User: Which surface does this nanobody cover on its target, an HTH tetR-type domain-containing protein?

Target: MTSAPSRKKQPQRVRRQLLEVAARLSLEQGVAAVTLDAVSQAAGVSKGGLLHHFPNKLALLDALFDDLVARFDSALDEAMAGDDVEKGRFTRAYLGVCFALDAEAEAQGWQMLTIALLAEPHLKERWREWVARRSAQFAATDSSPSCLLARFAADGVWLSDLMRSHDIEAPTRAILLQKLNALSLE

Starting nanobody: EVQLVESGGGLVQAGGSLRLSCAASGFTSDAYADYWYRQAPGKQRVVVASITNTGSTLYSNSVKGRFTISRDNAKNTVYLQMNSLKPEDTAVYYCARQVYGSRFYRYHWGQGTQVTVSS

The two are predicted to dock like this:
Amino acid sequence: MTSAPSRKKQPQRVRRQLLEVAARLSLEQGVAAVTLDAVSQAAGVSKGGLLHHFPNKLALLDALFDDLVARFDSALDEAMAGDDVEKGRFTRAYLGVCFALDAEAEAQGWQMLTIALLAEPHLKERWREWVARRSAQFAATDSSPSCLLARFAADGVWLSDLMRSHDIEAPTRAILLQKLNALSLE
Amino acid sequence: EVQLVESGGGLVQAGGSLRLSCAASGFTSDAYADYWYRQAPGKQRVVVASITNTGSTLYSNSVKGRFTISRDNAKNTVYLQMNSLKPEDTAVYYCARQVYGSRFYRYHWGQGTQVTVSS
């Protein structure tokens, strides 16, 4: 028996496809529309195939949270690795990642995560734990009030983008990032 | 290989002027923002001036009115014109460039150039 071209890795591909579909449905129709039936239909996967990966909606949202946090952590680690200045380095990385959220799939994932955090106390707690862990890890370099203000502003800009509440023009956005980066070294 | 190379530092008397240059090479993306930082002996590296890709500038209070940042895109070079220099401007001056790197805005740092202002 010969391995078909990558088709024999279907379980991992199916799982990723289901997560991507769930993120898209959440963006287009809201989190309430993300049901196991809707995801299986949109992904072209049987109900049984989906249940093999995600026995319920919370399991699906939990897996989406894991994937998005892992992607966020990966981007932060990469950004910090390229920055030789330790003071405020986590804060500059946080700003750089948050201001650059631009890819359609990644924007959908971040919007889904936000919606899930607002709706699911379990995911809100997991986010709180992530924040506490990173704050402790980088306390020696990034615990100043200026760094905290910069990270709060980054969260605000991201929320504003999600809510479309401010319609920030590109030149203004560049000035904001410029000002907030300066805070990381105060 | 990306590089930022500062030049134009040196010794100058108080009240004098210097022009720093930062030559950028190897970048495949346009600069999102360019910065000048400085680090005085025993002190933290701090931002002095910055300029965005649209030409908007920002200065620290300590240099506002005396220093001017500019960029020549044709030469891929960023300048810092420093006038009315004071002994407290003595520092190593670093340029930095922020470019879009697919998922985040990535920083690149220069090696620095010494500016010494004698009283």

Model: It covers a mostly helical surface, including target Ala174 to Leu185, Arg92 to Ala100, and the acidic Glu78 and Asp83. All structures and outcomes here are computed predictions, not laboratory measurements. Numbering runs sequentially along each chain, not by an antibody scheme, and residues are the binder's unless marked as the target's. Each round is compared with the template, the best design so far.

User: What does Y32L do in CDR1?

Model: It lowers predicted affinity. Tyr32 rests against target Ala174 and Leu177. The smaller leucine may cover them less well, but the variant has no reliable pose.

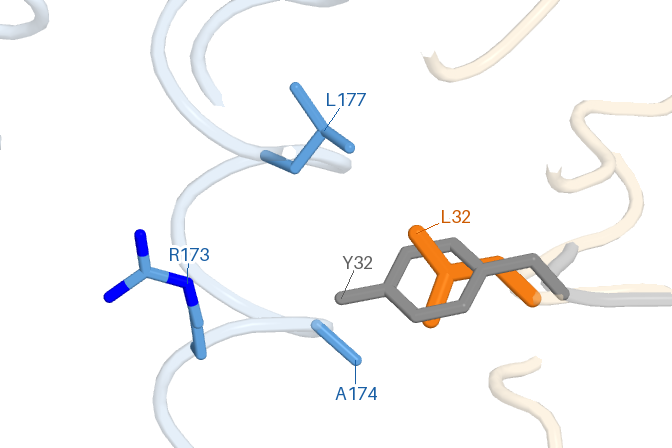
Y32L near target Arg173, Ala174 and Leu177, with the old side chain gray, the new one orange and target residues blue. Only one of the repeated predictions is pictured each time, with dashes for its possible hydrogen bonds; the discussion ignores those that don't recur across predictions.

User: And S50T+R106G+Y107N?

Model: This scores far below the template. Ser50 hydrogen-bonds to target Gln178, Arg106 pairs with target Glu78, and Tyr107 lies against target Arg92 and Asn181. The variant cannot be placed confidently, and no single edit can be blamed.

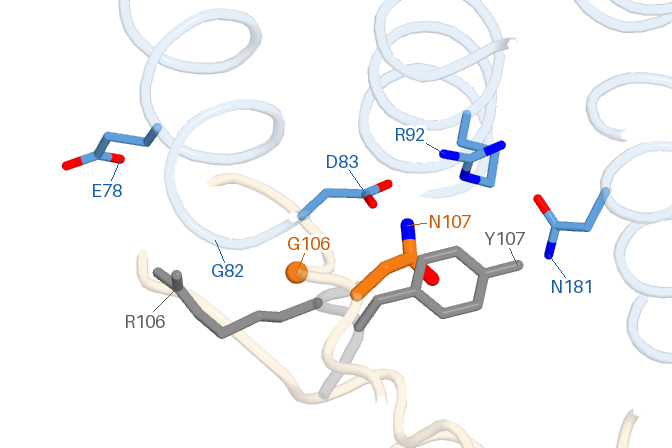
Y107N and R106G beside target Glu78, Asp83, Arg92 and Asn181.

User: How does S56A+F104L fare?

Model: It is a much poorer predicted binder. Ser56 only grazes target Ile175, whereas Phe104 in CDR3 contacts target Glu78, Ala79 and Val97. Without a trustworthy new pose, the cause stays open.

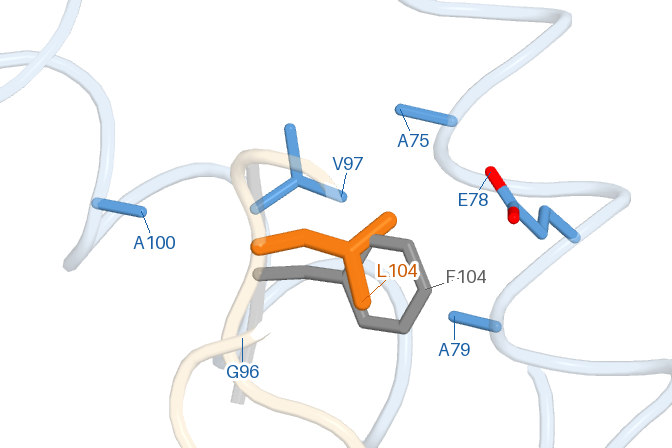
F104L among target Glu78, Ala79 and Val97.

User: What about Y100K+G101K+Y107W in CDR3?

Model: Predicted affinity is much higher, and this becomes the template. Where Tyr100 touched target Ala100, Lys100 forms a salt bridge with target Asp102. Trp107 keeps the contacts with target Arg92 and Asn181 and adds target Asp83, while Lys101 hardly engages. Charge pairing and the broader ring may outweigh two losses: Tyr105's backbone hydrogen bond to target Gly96 and Arg106's salt bridge.

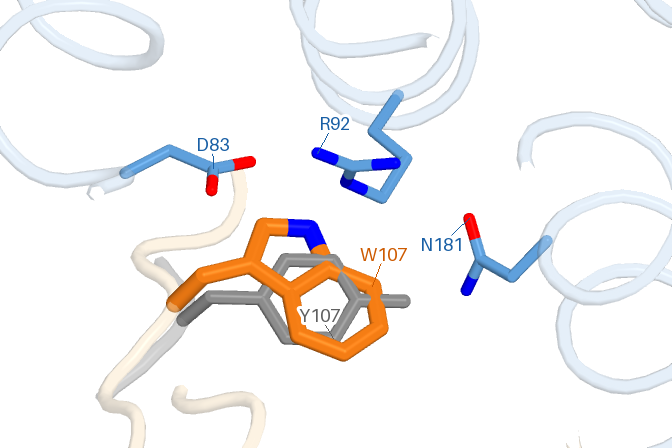
Y107W with target Asp83, Arg92 and Asn181.

User: What follows from K101G+R106L+W107Y?

Model: A far weaker binder is expected. Lys101 skims target Ala100, Arg106 skims target Glu78 and Gly82, and Trp107 sits against target Asp83, Arg92 and Asn181. The new arrangement is too uncertain to explain the drop.

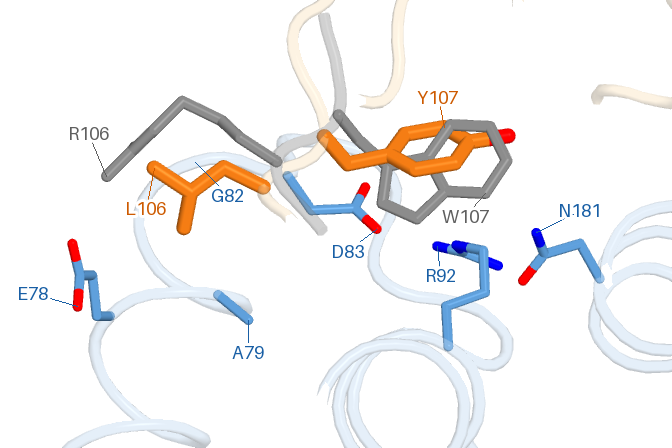
W107Y and R106L near target Glu78, Gly82, Asp83 and Arg92.

User: And R103M+R106L?

Model: The pair is predicted to be very harmful. In this template, Arg103 hydrogen-bonds to the backbone of target Arg71, despite their like charges, and touches target Ala75. Removing two positive charges near target Glu78 could matter, though no dependable pose confirms it.

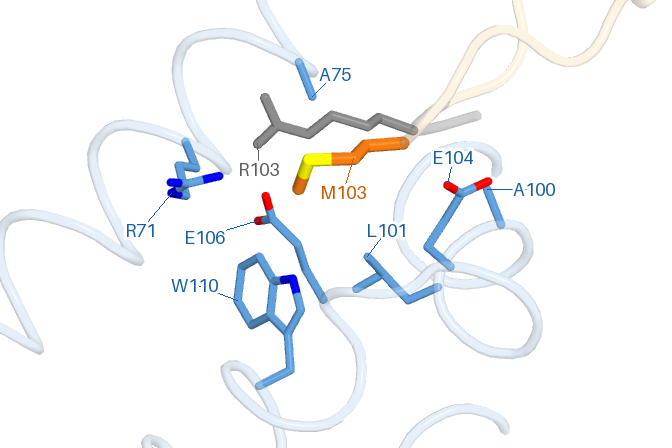
R103M with target Arg71, Ala75 and Glu104.

User: How about T52H+T54M+W107H?

Model: It scores far below the template. In CDR2, His52 keeps threonine's contact with target Ala174 but loses target Gln178, and Met54 gives up a faint touch on target Pro171. His107 no longer reaches target Asp83. Thinner packing in both loops may be responsible.

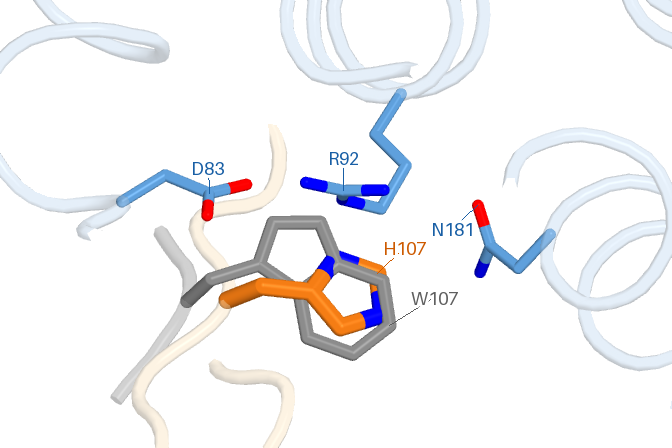
W107H beside target Asp83, Arg92 and Asn181.

User: What does A31I do?

Model: It gives a poorer predicted binder. Neither side chain at this CDR1 position touches the target steadily, and Arg106 even gains a hydrogen bond to the backbone of target Glu78, so the contacts do not explain it.

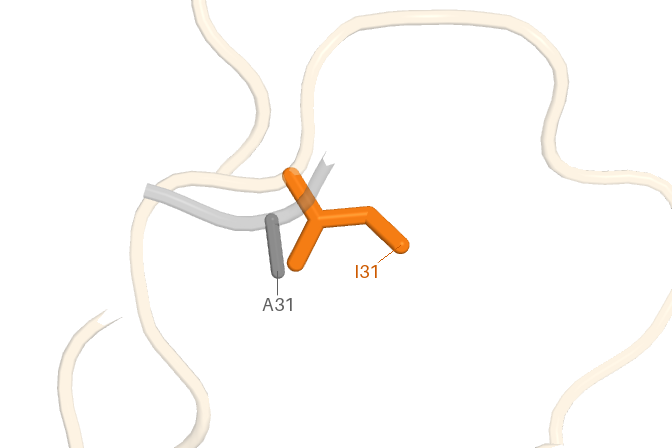
A31I, with no target residue close enough to draw.

User: And Y35W, also in CDR1?

Model: This edit is predicted to be helpful and is carried forward. Tyr35 touches target Gln178 and hydrogen-bonds to target Asn181. Trp35 loses that bond but spreads across both residues and target Ala182, suggesting that a wider ring suits this helix. Val47 also gains a backbone hydrogen bond with target Leu185.

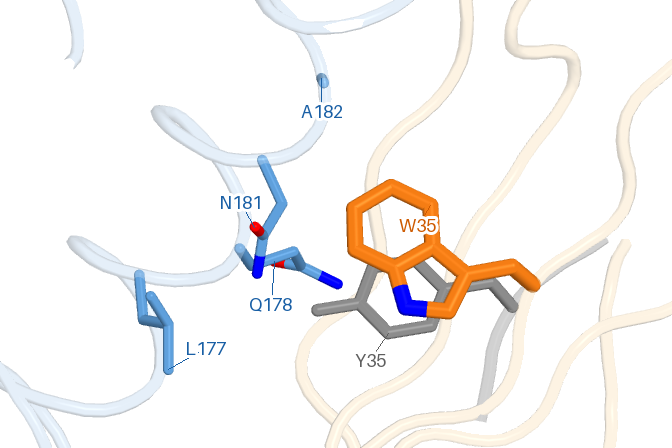
Y35W against target Gln178, Asn181 and Ala182.

User: What comes of A33I+K101G?

Model: A stronger binder is expected, and it becomes the template. Ala33 has no stable contact, but Ile33 reaches target Leu177 and Gln178, plausibly filling space with its branched hydrocarbon. Position 101 remains peripheral. Tyr32 loses its packing, while framework Arg45 gains a salt bridge with target Asp84. Neither edit is tested alone.

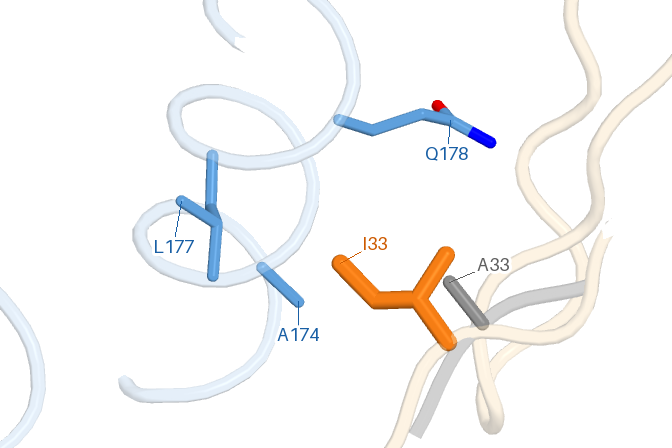
A33I near target Ala174, Leu177 and Gln178.

User: How does W35L+S102L+W107R compare?

Model: Predicted affinity is far lower. The edits remove rings from target Gln178, Asn181 and Asp83, while Ser102 only brushes target Ala100 and Glu104. Lost aromatic packing may contribute, but the variant's placement is unreliable.

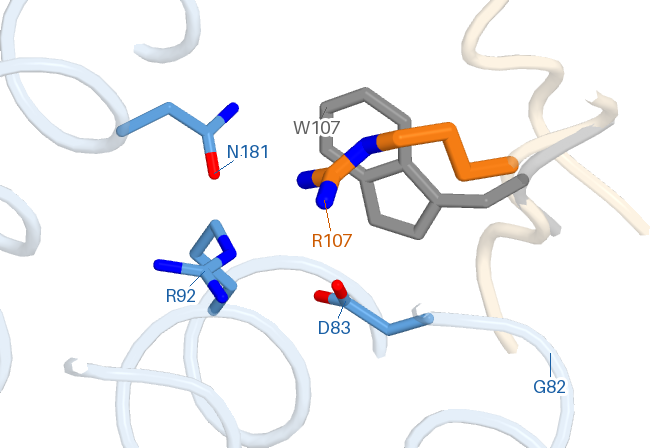
W107R laid onto the template's pose, near target Asp83, Arg92 and Asn181.

User: And I51T+W107Q?

Model: These are predicted to be harmless, with no gain, so the template stays. Either residue at 51 scarcely meets target Gln178. Gln107 loses the packing against target Asp83, perhaps offset by Arg106 regaining its salt bridge with target Glu78.

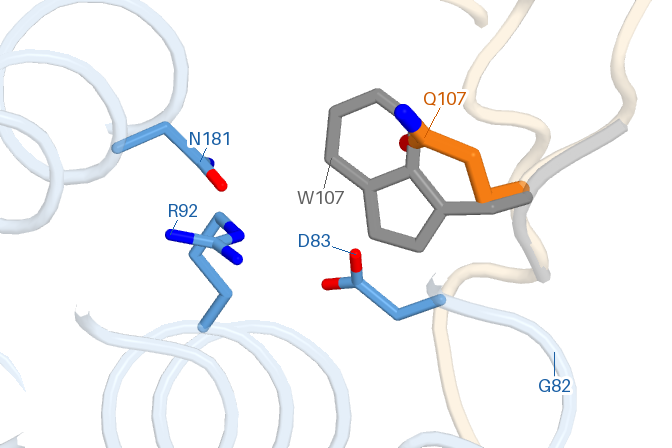
W107Q beside target Gly82 and Asp83.

User: What about I33G+T57S+K100W?

Model: This is a much poorer predicted binder. Gly33 cannot reach target Leu177 and Gln178, and Trp100 trades the salt bridge with target Asp102 for contact with target Ala100. Position 57 stays marginal, so the other two edits are likelier causes.

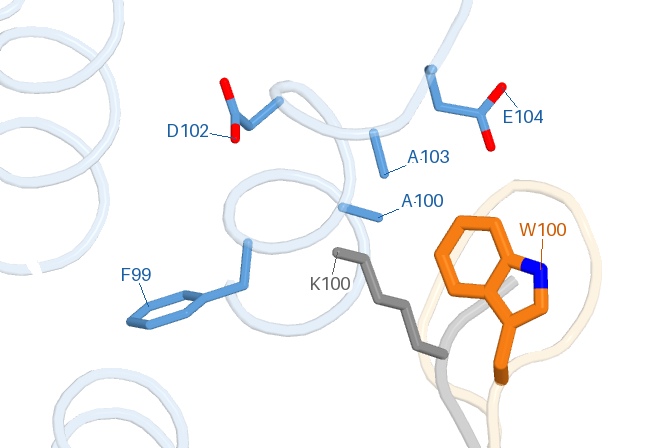
K100W with target Ala100 and Asp102.

User: What does F104Y do?

Model: It scores level with the template and is not kept. Both rings cover target Ala75, Glu78, Ala79 and Val97, so the hydroxyl seems to add little.

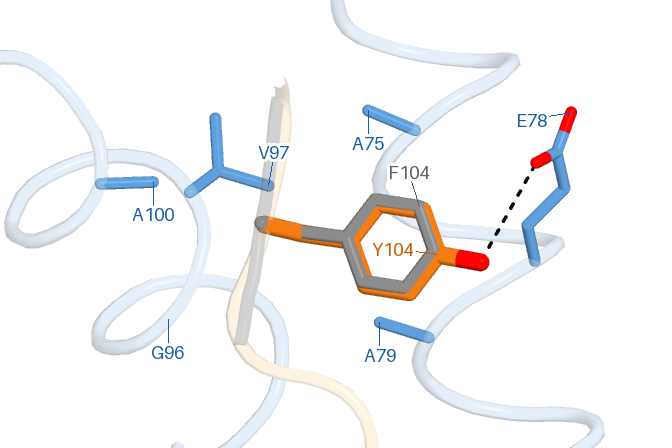
F104Y among target Ala75, Glu78, Ala79 and Val97.

User: And W35Y+F104Y?

Model: Predicted affinity is about the same, leaving the template in place. Tyr35 exchanges packing for a hydrogen bond to target Asn181, and Tyr104 now bonds to target Glu78. These polar contacts may compensate for the smaller ring at 35.

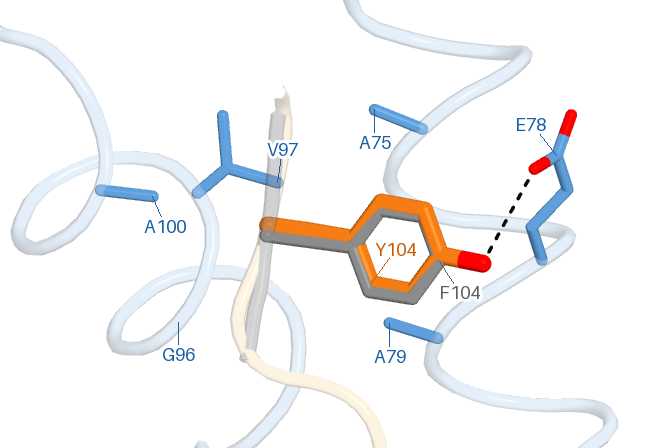
F104Y near target Glu78, Ala79 and Val97.

User: How does W35Y+K100N+W107N fare?

Model: It is expected to be a weaker binder. Tyr35 again bonds to target Asn181, but neutral Asn100 loses the salt bridge with target Asp102, and Asn107 falls short of target Asp83. Since other rounds tolerate Tyr35 and an amide at 107, the lost charge is a plausible cause.

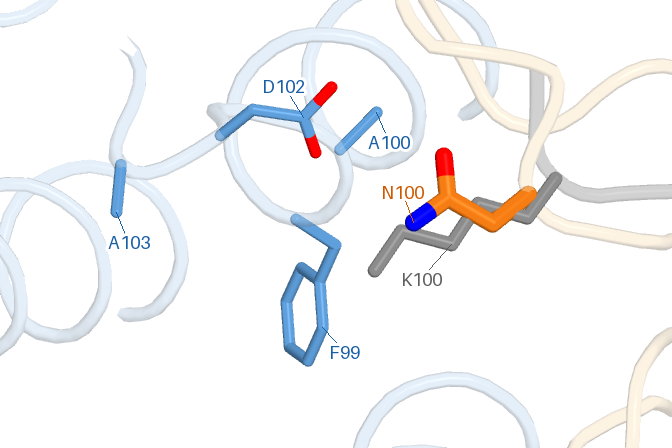
K100N beside target Ala100 and Asp102.

User: What about K100R+F104G?

Model: The pair is predicted to be harmless, and the template stands. Arg100 preserves the bridge to target Asp102 and adds a hydrogen bond to the backbone of target Ala100. That, with Arg106 pairing with target Glu78, may balance the loss of Phe104's packing.

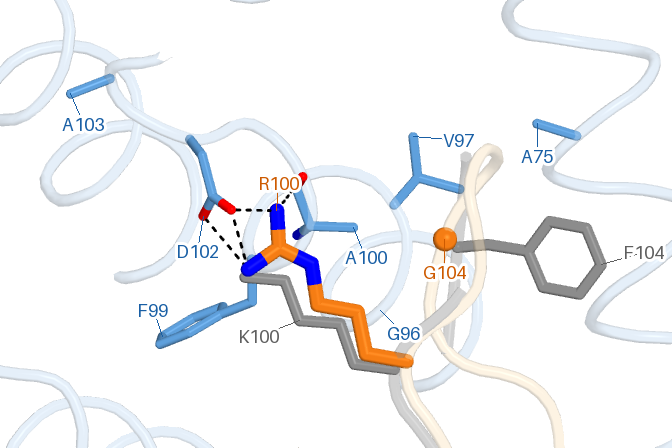
F104G and K100R with target Val97, Ala100 and Asp102.

User: And T52I?

Model: It scores about even and is not adopted. Isoleucine, branched like threonine, meets the same target residues, Ala174, Ile175 and Gln178, suggesting that the hydroxyl is dispensable.

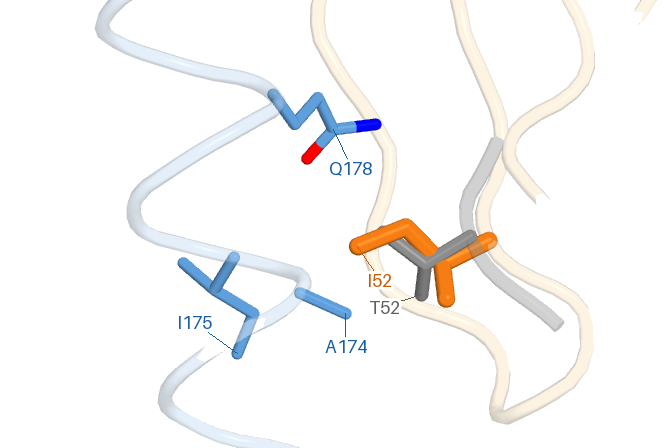
T52I against target Ala174, Ile175 and Gln178.

User: Which design is best overall?

Model: The template carrying A33I+Y35W+Y100K+Y107W, whose predicted affinity is far higher than the start's and whose interface is modelled confidently.

Its sequence: EVQLVESGGGLVQAGGSLRLSCAASGFTSDAYIDWWYRQAPGKQRVVVASITNTGSTLYSNSVKGRFTISRDNAKNTVYLQMNSLKPEDTAVYYCARQVKGSRFYRWHWGQGTQVTVSS

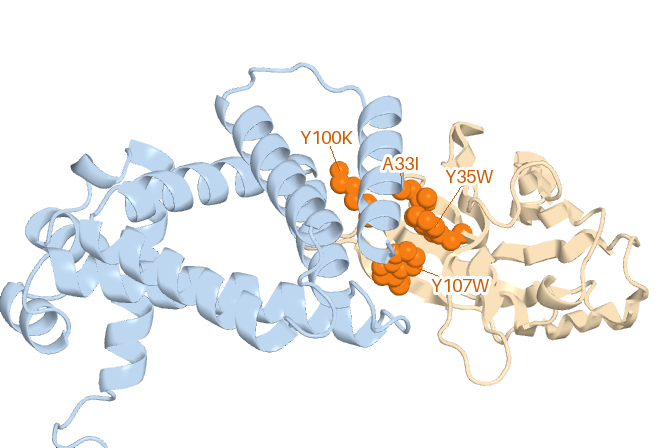
The final complex, target pale blue and binder pale orange, with side chains that differ from the start as orange spheres.

User: What does this target want from a binder?

Model: The predictions favor close packing along the target helix bearing Leu177, Gln178 and Asn181: a hydrophobic isoleucine at 33, an aromatic ring at 35, and threonine or isoleucine at 52. They also favor lysine or arginine at 100, facing target Asp102. Of the retained edits, only Y35W is tested alone.

Ser50, Leu58, Gln98, Tyr105 and framework residues supply further contacts. Rings at 104 and 107 cover target Val97 and Asp83 respectively, yet each is replaceable in some combinations.

The predictions argue against Ile31, against Leu32 in the starting design, and against combinations that strip positive charge from 100, 103 or 106 or remove several packing side chains at once.